# Reading a minibinder's interface with S-adenosylmethionine decarboxylase

The binder covered a surface formed mainly by neighboring helices and nearby loops on S-adenosylmethionine decarboxylase from Candidatus Saccharibacteria. This patch mixed nonpolar side chains with polar and charged ones, and the 94-residue minibinder met it with its first and third helices.

Target sequence: MKAERLQTMTFKITGGSTVCLNSRIVVQQALREIAWRVGLSAVRSVSHDYVPYGIGVALLLPEAHIAARTWPETGLAYVTMTTCQPVENEMISSLERVLGAAFVAEQVETGVVNL

Starting binder: DEEEEEEEEDADEDFESLIALARQKIRLIERRGGGGKKSKKFIKKYKALIALIEKVKEEAEEKEGEASEEKKQEIIAELFRAIVEIFIEYEESQ

Predicted starting complex, target first:
């Protein structure tokens, strides 16, 4: 019900593809796919290409936000999502599979904080 | 110069990035032993998807003045979803 409960989660991607992690479209579409799977559409989006490598993307959603930062040179990325509607463990696993597929990751680990 | 072909360059870059992603999936499947029947099935799916992306890219270039940017973004999202779904299915079949 009320927005008194916040859930935030961080996905840590390791062993990801250098090419995928340095592609604005891959990072952007991965976050849009996460939003789509939780039943939300982005209200606004911003992206930034870092020097010498790396992509940052932030999506604002009606009741959430999703952000990502990648380090292609080390195969690392973090994706964070904060929502007022708790996401069930099965959905979290589904999102992990999306990120793993999008970034060709060796591993996706997830930490969840409920506030 | 602010009109440095942003719209046309973005569209070409997006479709090429999707093709590159699909090709990466093929290479990964091949490295994991792509000679098996299951692996060949998924490689075929990606090859068909790449052909589709190439066709869609050509159609978008020919109709650039007719296609809205919203329509292009929807197509890109659907193609990306297809790339991801094929790989998830492949992973689950292992």
């Amino acid at each position: 019900m009320k927005a008194e409960r916040l859930q935030t989660m961080t996905f840590k991607i390791t062993g990801g593809s250098t090419v995928c992690l340095n592609s604005r479209i891959v990072v952007q579409q991965a976050l849009r796919e996460i939003a789509w799977r939780v039943g939300l559409s982005a209200v606004r989006s911003v992206s930034h290409d870092y020097v010498p490598y790396g992509i940052g993307v932030a999506l604002l959603l009606p009741e959430a936000h999703i952000a990502a930062r990648t380090w292609p040179e080390t195969g690392l990325a973090y994706v964070t999502m904060t929502t007022c509607q708790p996401v069930e463990n099965e959905m979290i696993s589904s999102l992990e599979r999306v990120l793993g597929a999008a970034f060709v990751a060796e591993q996706v680990e997830t930490g969840v904080v409920n506030l | 110069d602010e009109e440095e072909e942003e719209e046309e360059e973005d569209a070409d870059e997006d479709f090429e990035s999707l093709i590159a992603l699909a090709r990466q999936k093929i290479r990964l499947i091949e490295r994991r032993g792509g000679g098996g029947k299951k692996s060949k099935k998924f490689i075929k799916k990606y090859k068909a998807l790449i052909a589709l992306i190439e066709k869609v890219k050509e159609e978008a270039e020919e109709k650039e003045g007719e296609a809205s940017e919203e329509k292009k973004q929807e197509i890109i999202a659907e193609l990306f979803r297809a790339i991801v779904e094929i790989f998830i299915e492949y992973e689950e079949s292992q």

All structures and binding changes here were computed by a predictive model, and none was measured. Every swap was made in the binder, on the best design so far.

## Trial 1: I76L+F80L+R81P+I88A

On the binder's third helix, Ile76 touched the target's Gln29, and Phe80 lay against Val26, Gln29 and Ala30. Arg81 leaned on the target's Trp36 and formed a salt bridge with Glu33, while Ile88 met Arg97 and Val98.

Engineered into the starting design, these swaps greatly loosened predicted binding. No reliable pose emerged. Proline removes the charge and tends to disrupt a helix, but any of the four swaps could have contributed.

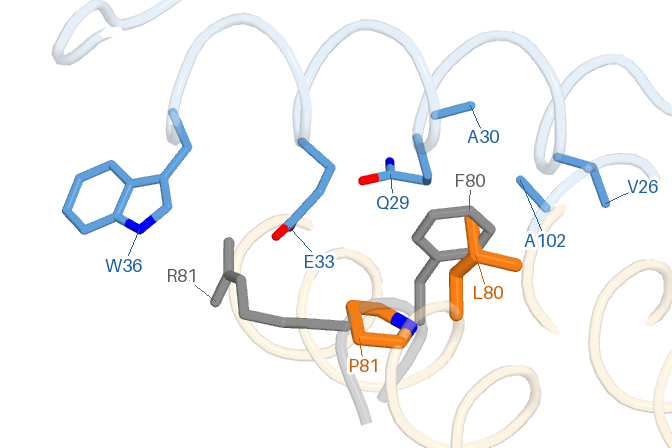
F80L and R81P near target Val26, Gln29, Ala30, Glu33 and Trp36, with old side chains gray, new ones orange and target residues blue. These views use one predicted model apiece and draw its polar contacts as dashes; the text follows the consensus of the predictions, so the two can differ.

## Trial 2: F80A

This swap cut Phe80, whose ring rested on the target's Val26, Gln29 and Ala30, down to a methyl group.

The model output was severely impaired binding, with no dependable placement of the binder. Losing the ring probably left a gap in the nonpolar packing.

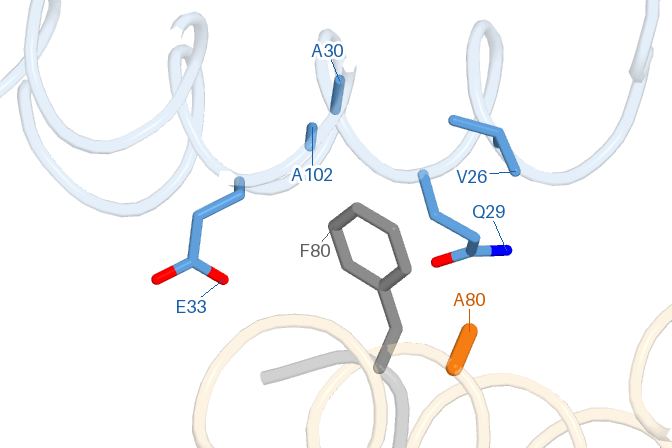
F80A beside target Val26, Gln29, Ala30 and Glu33.

## Trial 3: F80E

Glutamate replaced the same ring over the target's Val26, Gln29 and Ala30.

Following F80E, the complex was predicted to be much less stable, and its arrangement was uncertain. A carboxylate is costly to bury, and the target's nearby Glu33 may also have repelled it.

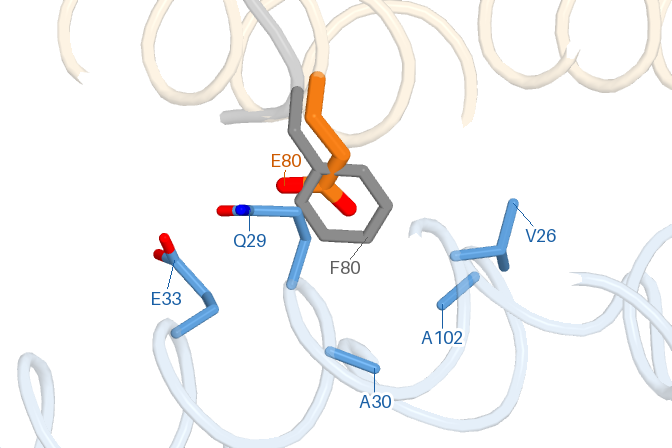
F80E beside target Val26, Gln29, Ala30 and Glu33.

## Trial 4: F80L

Leucine offered the target's Val26, Gln29 and Ala30 a branched hydrocarbon in place of Phe80's flat ring.

Introduced alone, it sharply weakened modelled binding, again without a trustworthy pose. Hydrophobicity was apparently insufficient, and size or shape seemed to matter too.

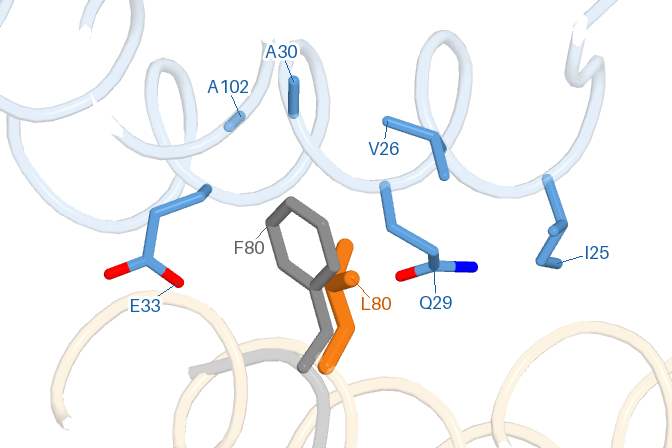
F80L with target Ile25, Val26, Gln29, Ala30 and Glu33.

## Trial 5: F80Y

Tyrosine added a hydroxyl to the ring that lay on the target's Val26, Gln29 and Ala30.

The model indicated strongly impaired binding. Tyr80 still touched Gln29 and Ala30 and hydrogen-bonded to the backbone of Val26, but the binder shifted. Its Ser17, Leu21 and Leu28 gained contacts with the target's Ile25, Val26 and Val104, respectively. Accommodating the hydroxyl may have cost more than these contacts returned. Together, the single swaps suggested a site closely fitted to phenylalanine.

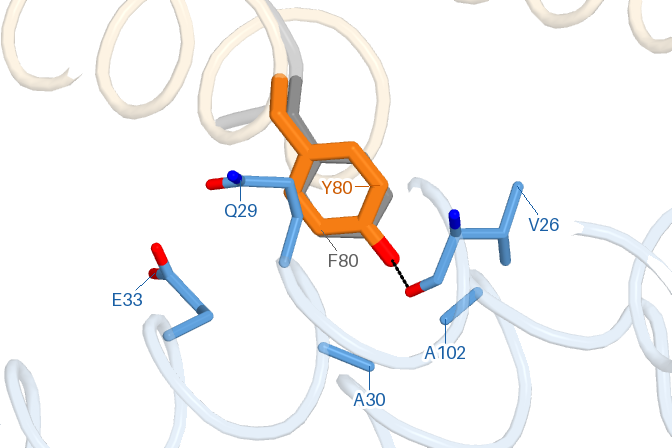
F80Y beside target Val26, Gln29, Ala30 and Ala102.

## Trial 6: I76E+F80L+V84F+E85K

Besides Ile76 and Phe80, which both touched the target's Gln29, this trial changed Val84, seated against Val98 and Ala102. It also reversed the charge of Glu85, which paired with the target's Arg37 but sat near Glu33.

Following these swaps, the computed complex was far less stable, with no credible pose. F80L had been damaging enough alone, so the other swaps could not be judged.

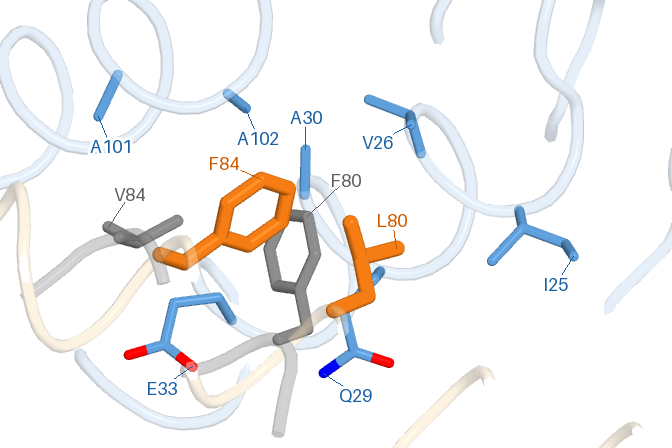
F80L and V84F near target Val26, Gln29, Ala30, Ala101 and Ala102.

## Trial 7: E13A

Glu13, in the binder's first helix, had no lasting contact with the target.

Engineered into the starting design, E13A tightened predicted binding and was carried forward. Ala13 made no steady contact either. Elsewhere, binder Ser17 reached target Ile25 and binder Leu21 reached Val26, while Ile88 lost the target's Val98. These contacts did not clearly explain the gain. Alanine favors helices and removed a charge from an acidic stretch, so it may have steadied the first helix.

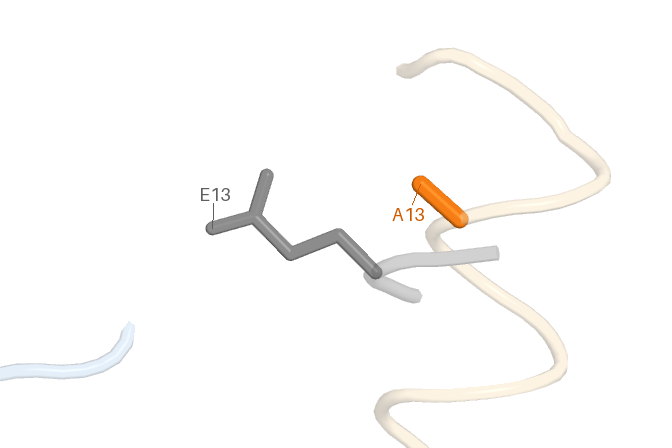
E13A, with no target residue close enough to be drawn.

## Trial 8: E6D+L18F+L28F+E92D

Binder Glu6, in a loop, grazed the target's Ser45. Leu18 and Leu28 of the first helix touched the target's Ile25 and Val104, respectively, and Glu92 paired with Arg97.

The model output was essentially unaltered binding, so the E13A design stayed the best so far. Both phenylalanines kept the leucines' partners, Asp92 kept the salt bridge, and Asp6 brushed the target's Gln28. Other contacts came and went, with Phe80 reaching the target's Ala102 as Val84 lost it. Preserving each side chain's chemical character probably made the set tolerable.

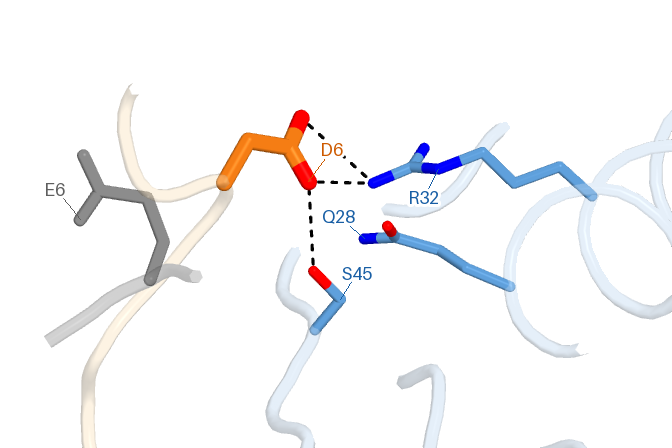
E6D near target Gln28, Arg32 and Ser45, with the old binder laid onto the new pose.

## Trial 9: E7P+E9V+F80L+E92M

The binder's loop residues Glu7 and Glu9 had no steady partners. Phe80 still lay on the target's Val26, Gln29 and Ala30, and Glu92 paired with Arg97.

Following these swaps, the complex was predicted to be far less stable and could not be placed reliably. F80L was again the likeliest cause, although methionine also ruled out the salt bridge.

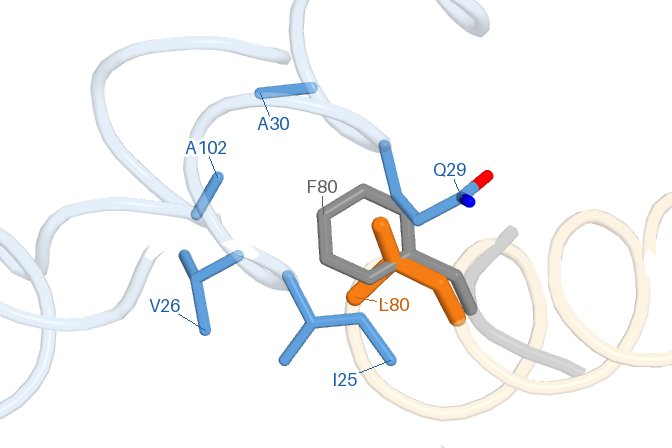
F80L with target Ile25, Val26, Gln29, Ala30 and Ala102.

## Trial 10: E7P+S17A+K25Q+Q73R

In the binder's first helix, Ser17 touched target Ile25, and Lys25 hydrogen-bonded to the backbone of target Ala101. Binder Glu7 and Gln73 made no steady contact.

Added to the best design so far, these swaps tightened predicted binding, and all four were carried forward. Ala17 stayed against Ile25, while Gln25 kept the hydrogen bond and also met the target's Val104. Pro7 and Arg73 had no steady partners.

Binder Leu21 moved from the target's Val26 to Cys20 and Ala102, and binder Gln24 also reached Cys20. Val84 lost the target's Ala102, and Glu92 lost its salt bridge to Arg97. A snugger first helix may explain the gain, but no swap could be credited individually.

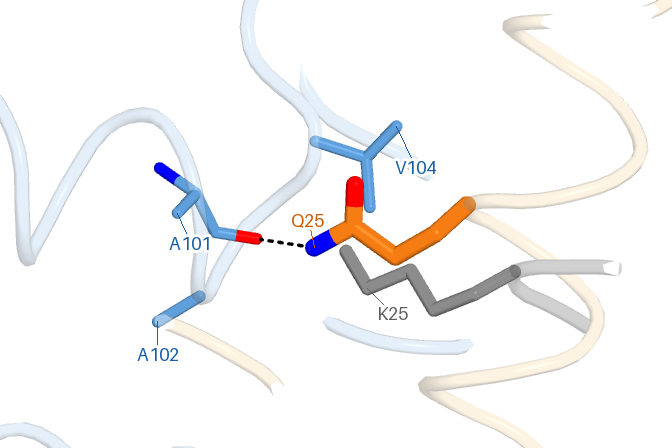
K25Q beside target Ala101, Ala102 and Val104.

## Trial 11: A17M+R81L+E85F+F87I

Binder Ala17 touched target Ile25, and Phe87 rested on Ala101. Arg81 and Glu85 formed salt bridges with the target's Glu33 and Arg37, respectively.

The model output was severely impaired binding, without a dependable pose, so the trial 10 design stood. Nonpolar replacements probably left the target's charges poorly compensated, though crowding by Met17 or loss of the Phe87 ring could also have mattered.

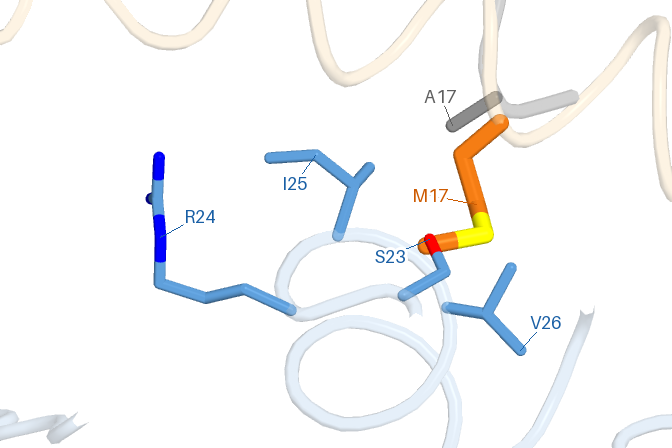
A17M near target Ser23, Arg24, Ile25 and Val26, with the variant laid onto the earlier design's pose.

## Trial 12: L21E+Q24S+F80N+V84Y

Binder Leu21 touched the target's Cys20 and Ala102, while Gln24 hydrogen-bonded to target Ser17 and lay against Val19 and Cys20. Phe80 now contacted the target's Gln29, Ala30, Glu33 and Ala102, and Val84 met Val98 and Ala101.

Following these swaps, the modelled complex was much less stable, with no convincing arrangement. Polar groups had entered largely nonpolar packing on both helices. Losing Phe80 might have sufficed alone.

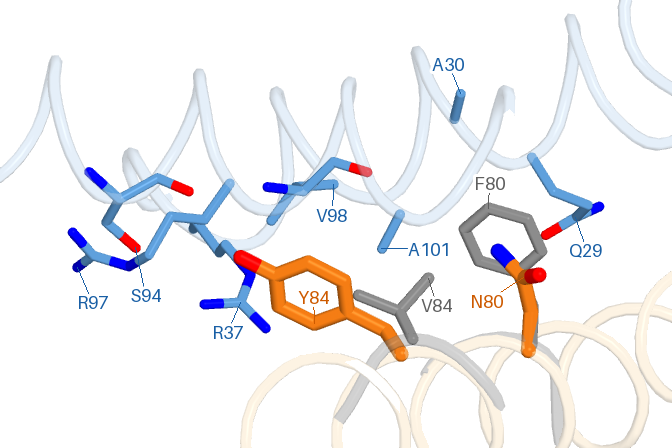
F80N and V84Y near target Gln29, Ala30, Val98 and Ala101, with the variant laid onto the earlier design's pose.

## Trial 13: E4F+A20G+R81K+E92M

Binder Glu4 formed a loop salt bridge with target Arg32, and Arg81 engaged Glu33 and Trp36. Binder Ala20 and Glu92 only skimmed the target's Val19 and Arg97, respectively.

Engineered into the best design so far, these swaps greatly loosened predicted binding. Lys81 only brushed Glu33 and Trp36, Phe4 grazed target His48, and both salt bridges were gone. Gly20 lost contact, Met92 stayed marginal, and neighboring packing rearranged. Lysine kept the charge but may have lacked arginine's reach and flat tip. The lost Glu4 pairing and a helix loosened by glycine were other possible causes.

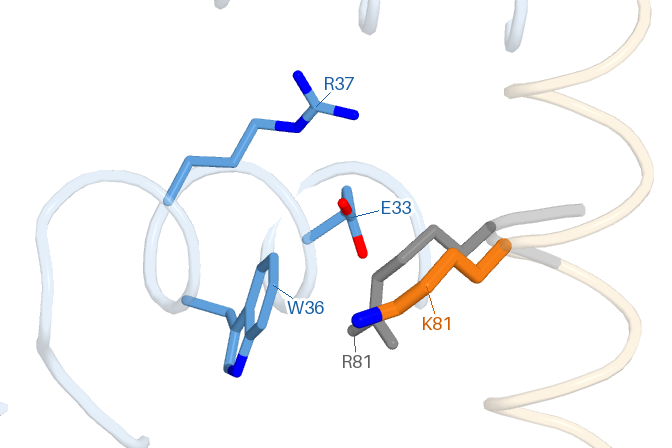
R81K beside target Glu33, Trp36 and Arg37.

## Trial 14: L21I+F80A+R81M+V84A

Leu21, Phe80 and Val84 supplied nonpolar packing around the target's Cys20, Ala30, Val98 and Ala102, while Arg81 paired with Glu33.

The prediction was heavily impaired binding, and the pose was unresolved. F80A had already been harmful alone, and the smaller Ala84 and uncharged Met81 may have added to the damage.

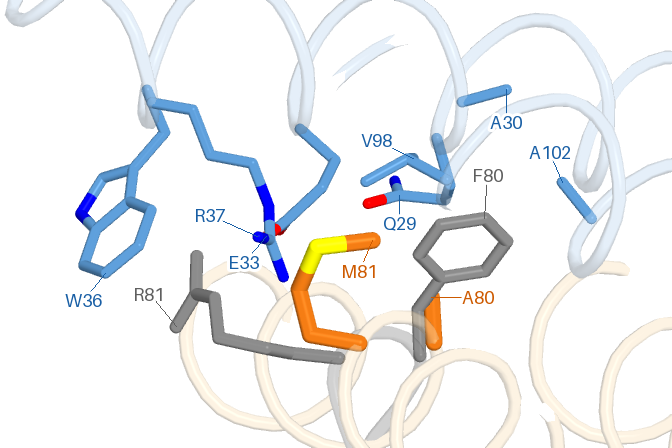
R81M and F80A near target Gln29, Ala30, Glu33 and Trp36, with the variant laid onto the earlier design's pose.

## Trial 15: E3A+Q24V+Q25I+V84M

Binder Gln24 and Gln25 hydrogen-bonded to target Ser17 and the Ala101 backbone, respectively. Val84 touched the target's Val98 and Ala101, and Glu3 had no steady partner.

Following these swaps, the complex was computed to be far less stable. Val24 touched the target's Cys20 and Val104, and Ile25 of the binder only grazed Ala101 and Val104. Met84 traded target Val98 for Ala102, and Leu21 lost its contacts, although Glu92 regained its salt bridge. Neither branched side chain could replace a glutamine's hydrogen bond, which plausibly weakened the first helix's hold.

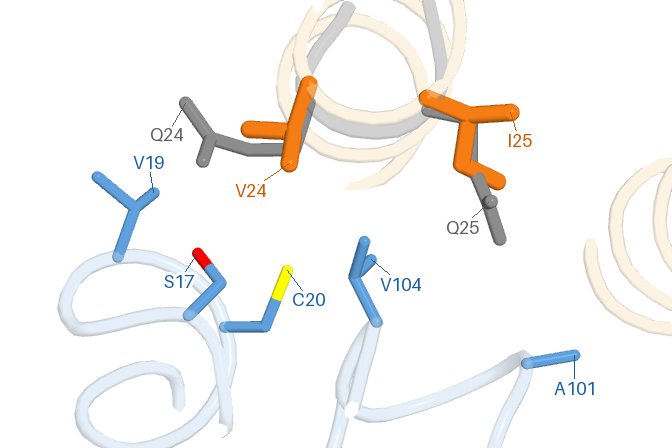
Q24V and Q25I beside target Ser17, Val19, Cys20, Ala101 and Val104.

## Trial 16: E2M+Q24H+L28G+I76K

Binder Gln24 engaged the target's Ser17, Val19 and Cys20, Leu28 touched Val104, and Ile76 touched Gln29. Glu2 made no steady contact.

Introduced together, these swaps greatly weakened predicted binding. His24 lay against target Val104 without the hydrogen bond, and Met2, Gly28 and Lys76 had no steady partners. Binder Ala17 and Gln25 also lost packing, and Glu85 came near the like-charged target Glu33. A new salt bridge between binder Asp14 and target Arg24 apparently could not offset these losses.

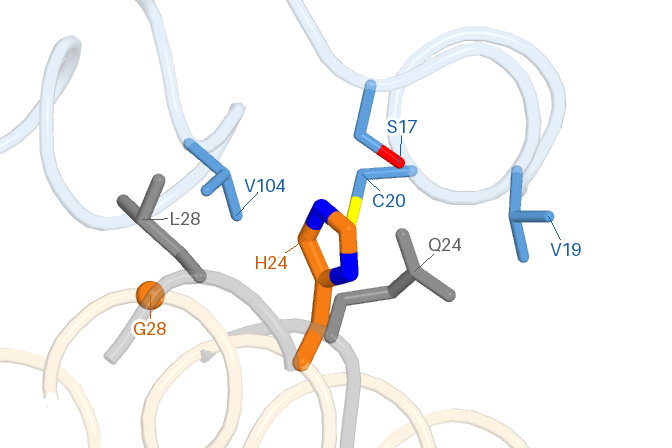
Q24H and L28G beside target Ser17, Val19, Cys20 and Val104.

## What the predictions favor

The best design overall came from trial 10 and carried E7P+E13A+S17A+K25Q+Q73R. Its modelled interface was confident, and its predicted binding surpassed that of the start.

Final binder: DEEEEEPEEDADADFEALIALARQQIRLIERRGGGGKKSKKFIKKYKALIALIEKVKEEAEEKEGEASEEKKREIIAELFRAIVEIFIEYEESQ

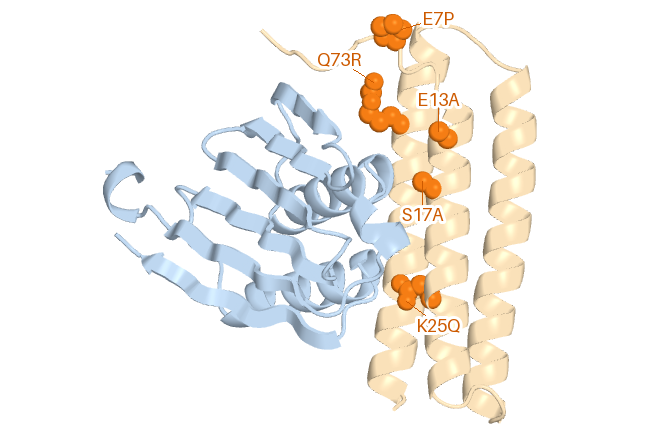
The final complex, with the target pale blue, the binder pale orange and side chains differing from the start as orange spheres.

The predictions most clearly favor phenylalanine at binder position 80, against the target's Gln29, Ala30, Glu33 and Ala102. Alanine, leucine, glutamate and tyrosine each fared far worse there. Alanine at binder position 13, outside the interface, was the only single swap that helped.

The remaining preferences rest on combined swaps and are less certain. On the third helix, the predictions favor Arg81 facing the target's Glu33 and Trp36, Glu85 facing Arg37, and nonpolar side chains at 76, 84, 87 and 88. On the first, they favor glutamines at 24 and 25 to hydrogen-bond with target Ser17 and the Ala101 backbone. They also favor a small residue at binder position 17, leucine at 21, and leucine or phenylalanine at 28. The salt bridge from binder Glu92 appeared dispensable.

The changes to avoid are replacing Phe80, giving up those hydrogen bonds or the Arg81 and Glu85 salt bridges, and putting charges into nonpolar packing or proline and glycine into the contacting helices.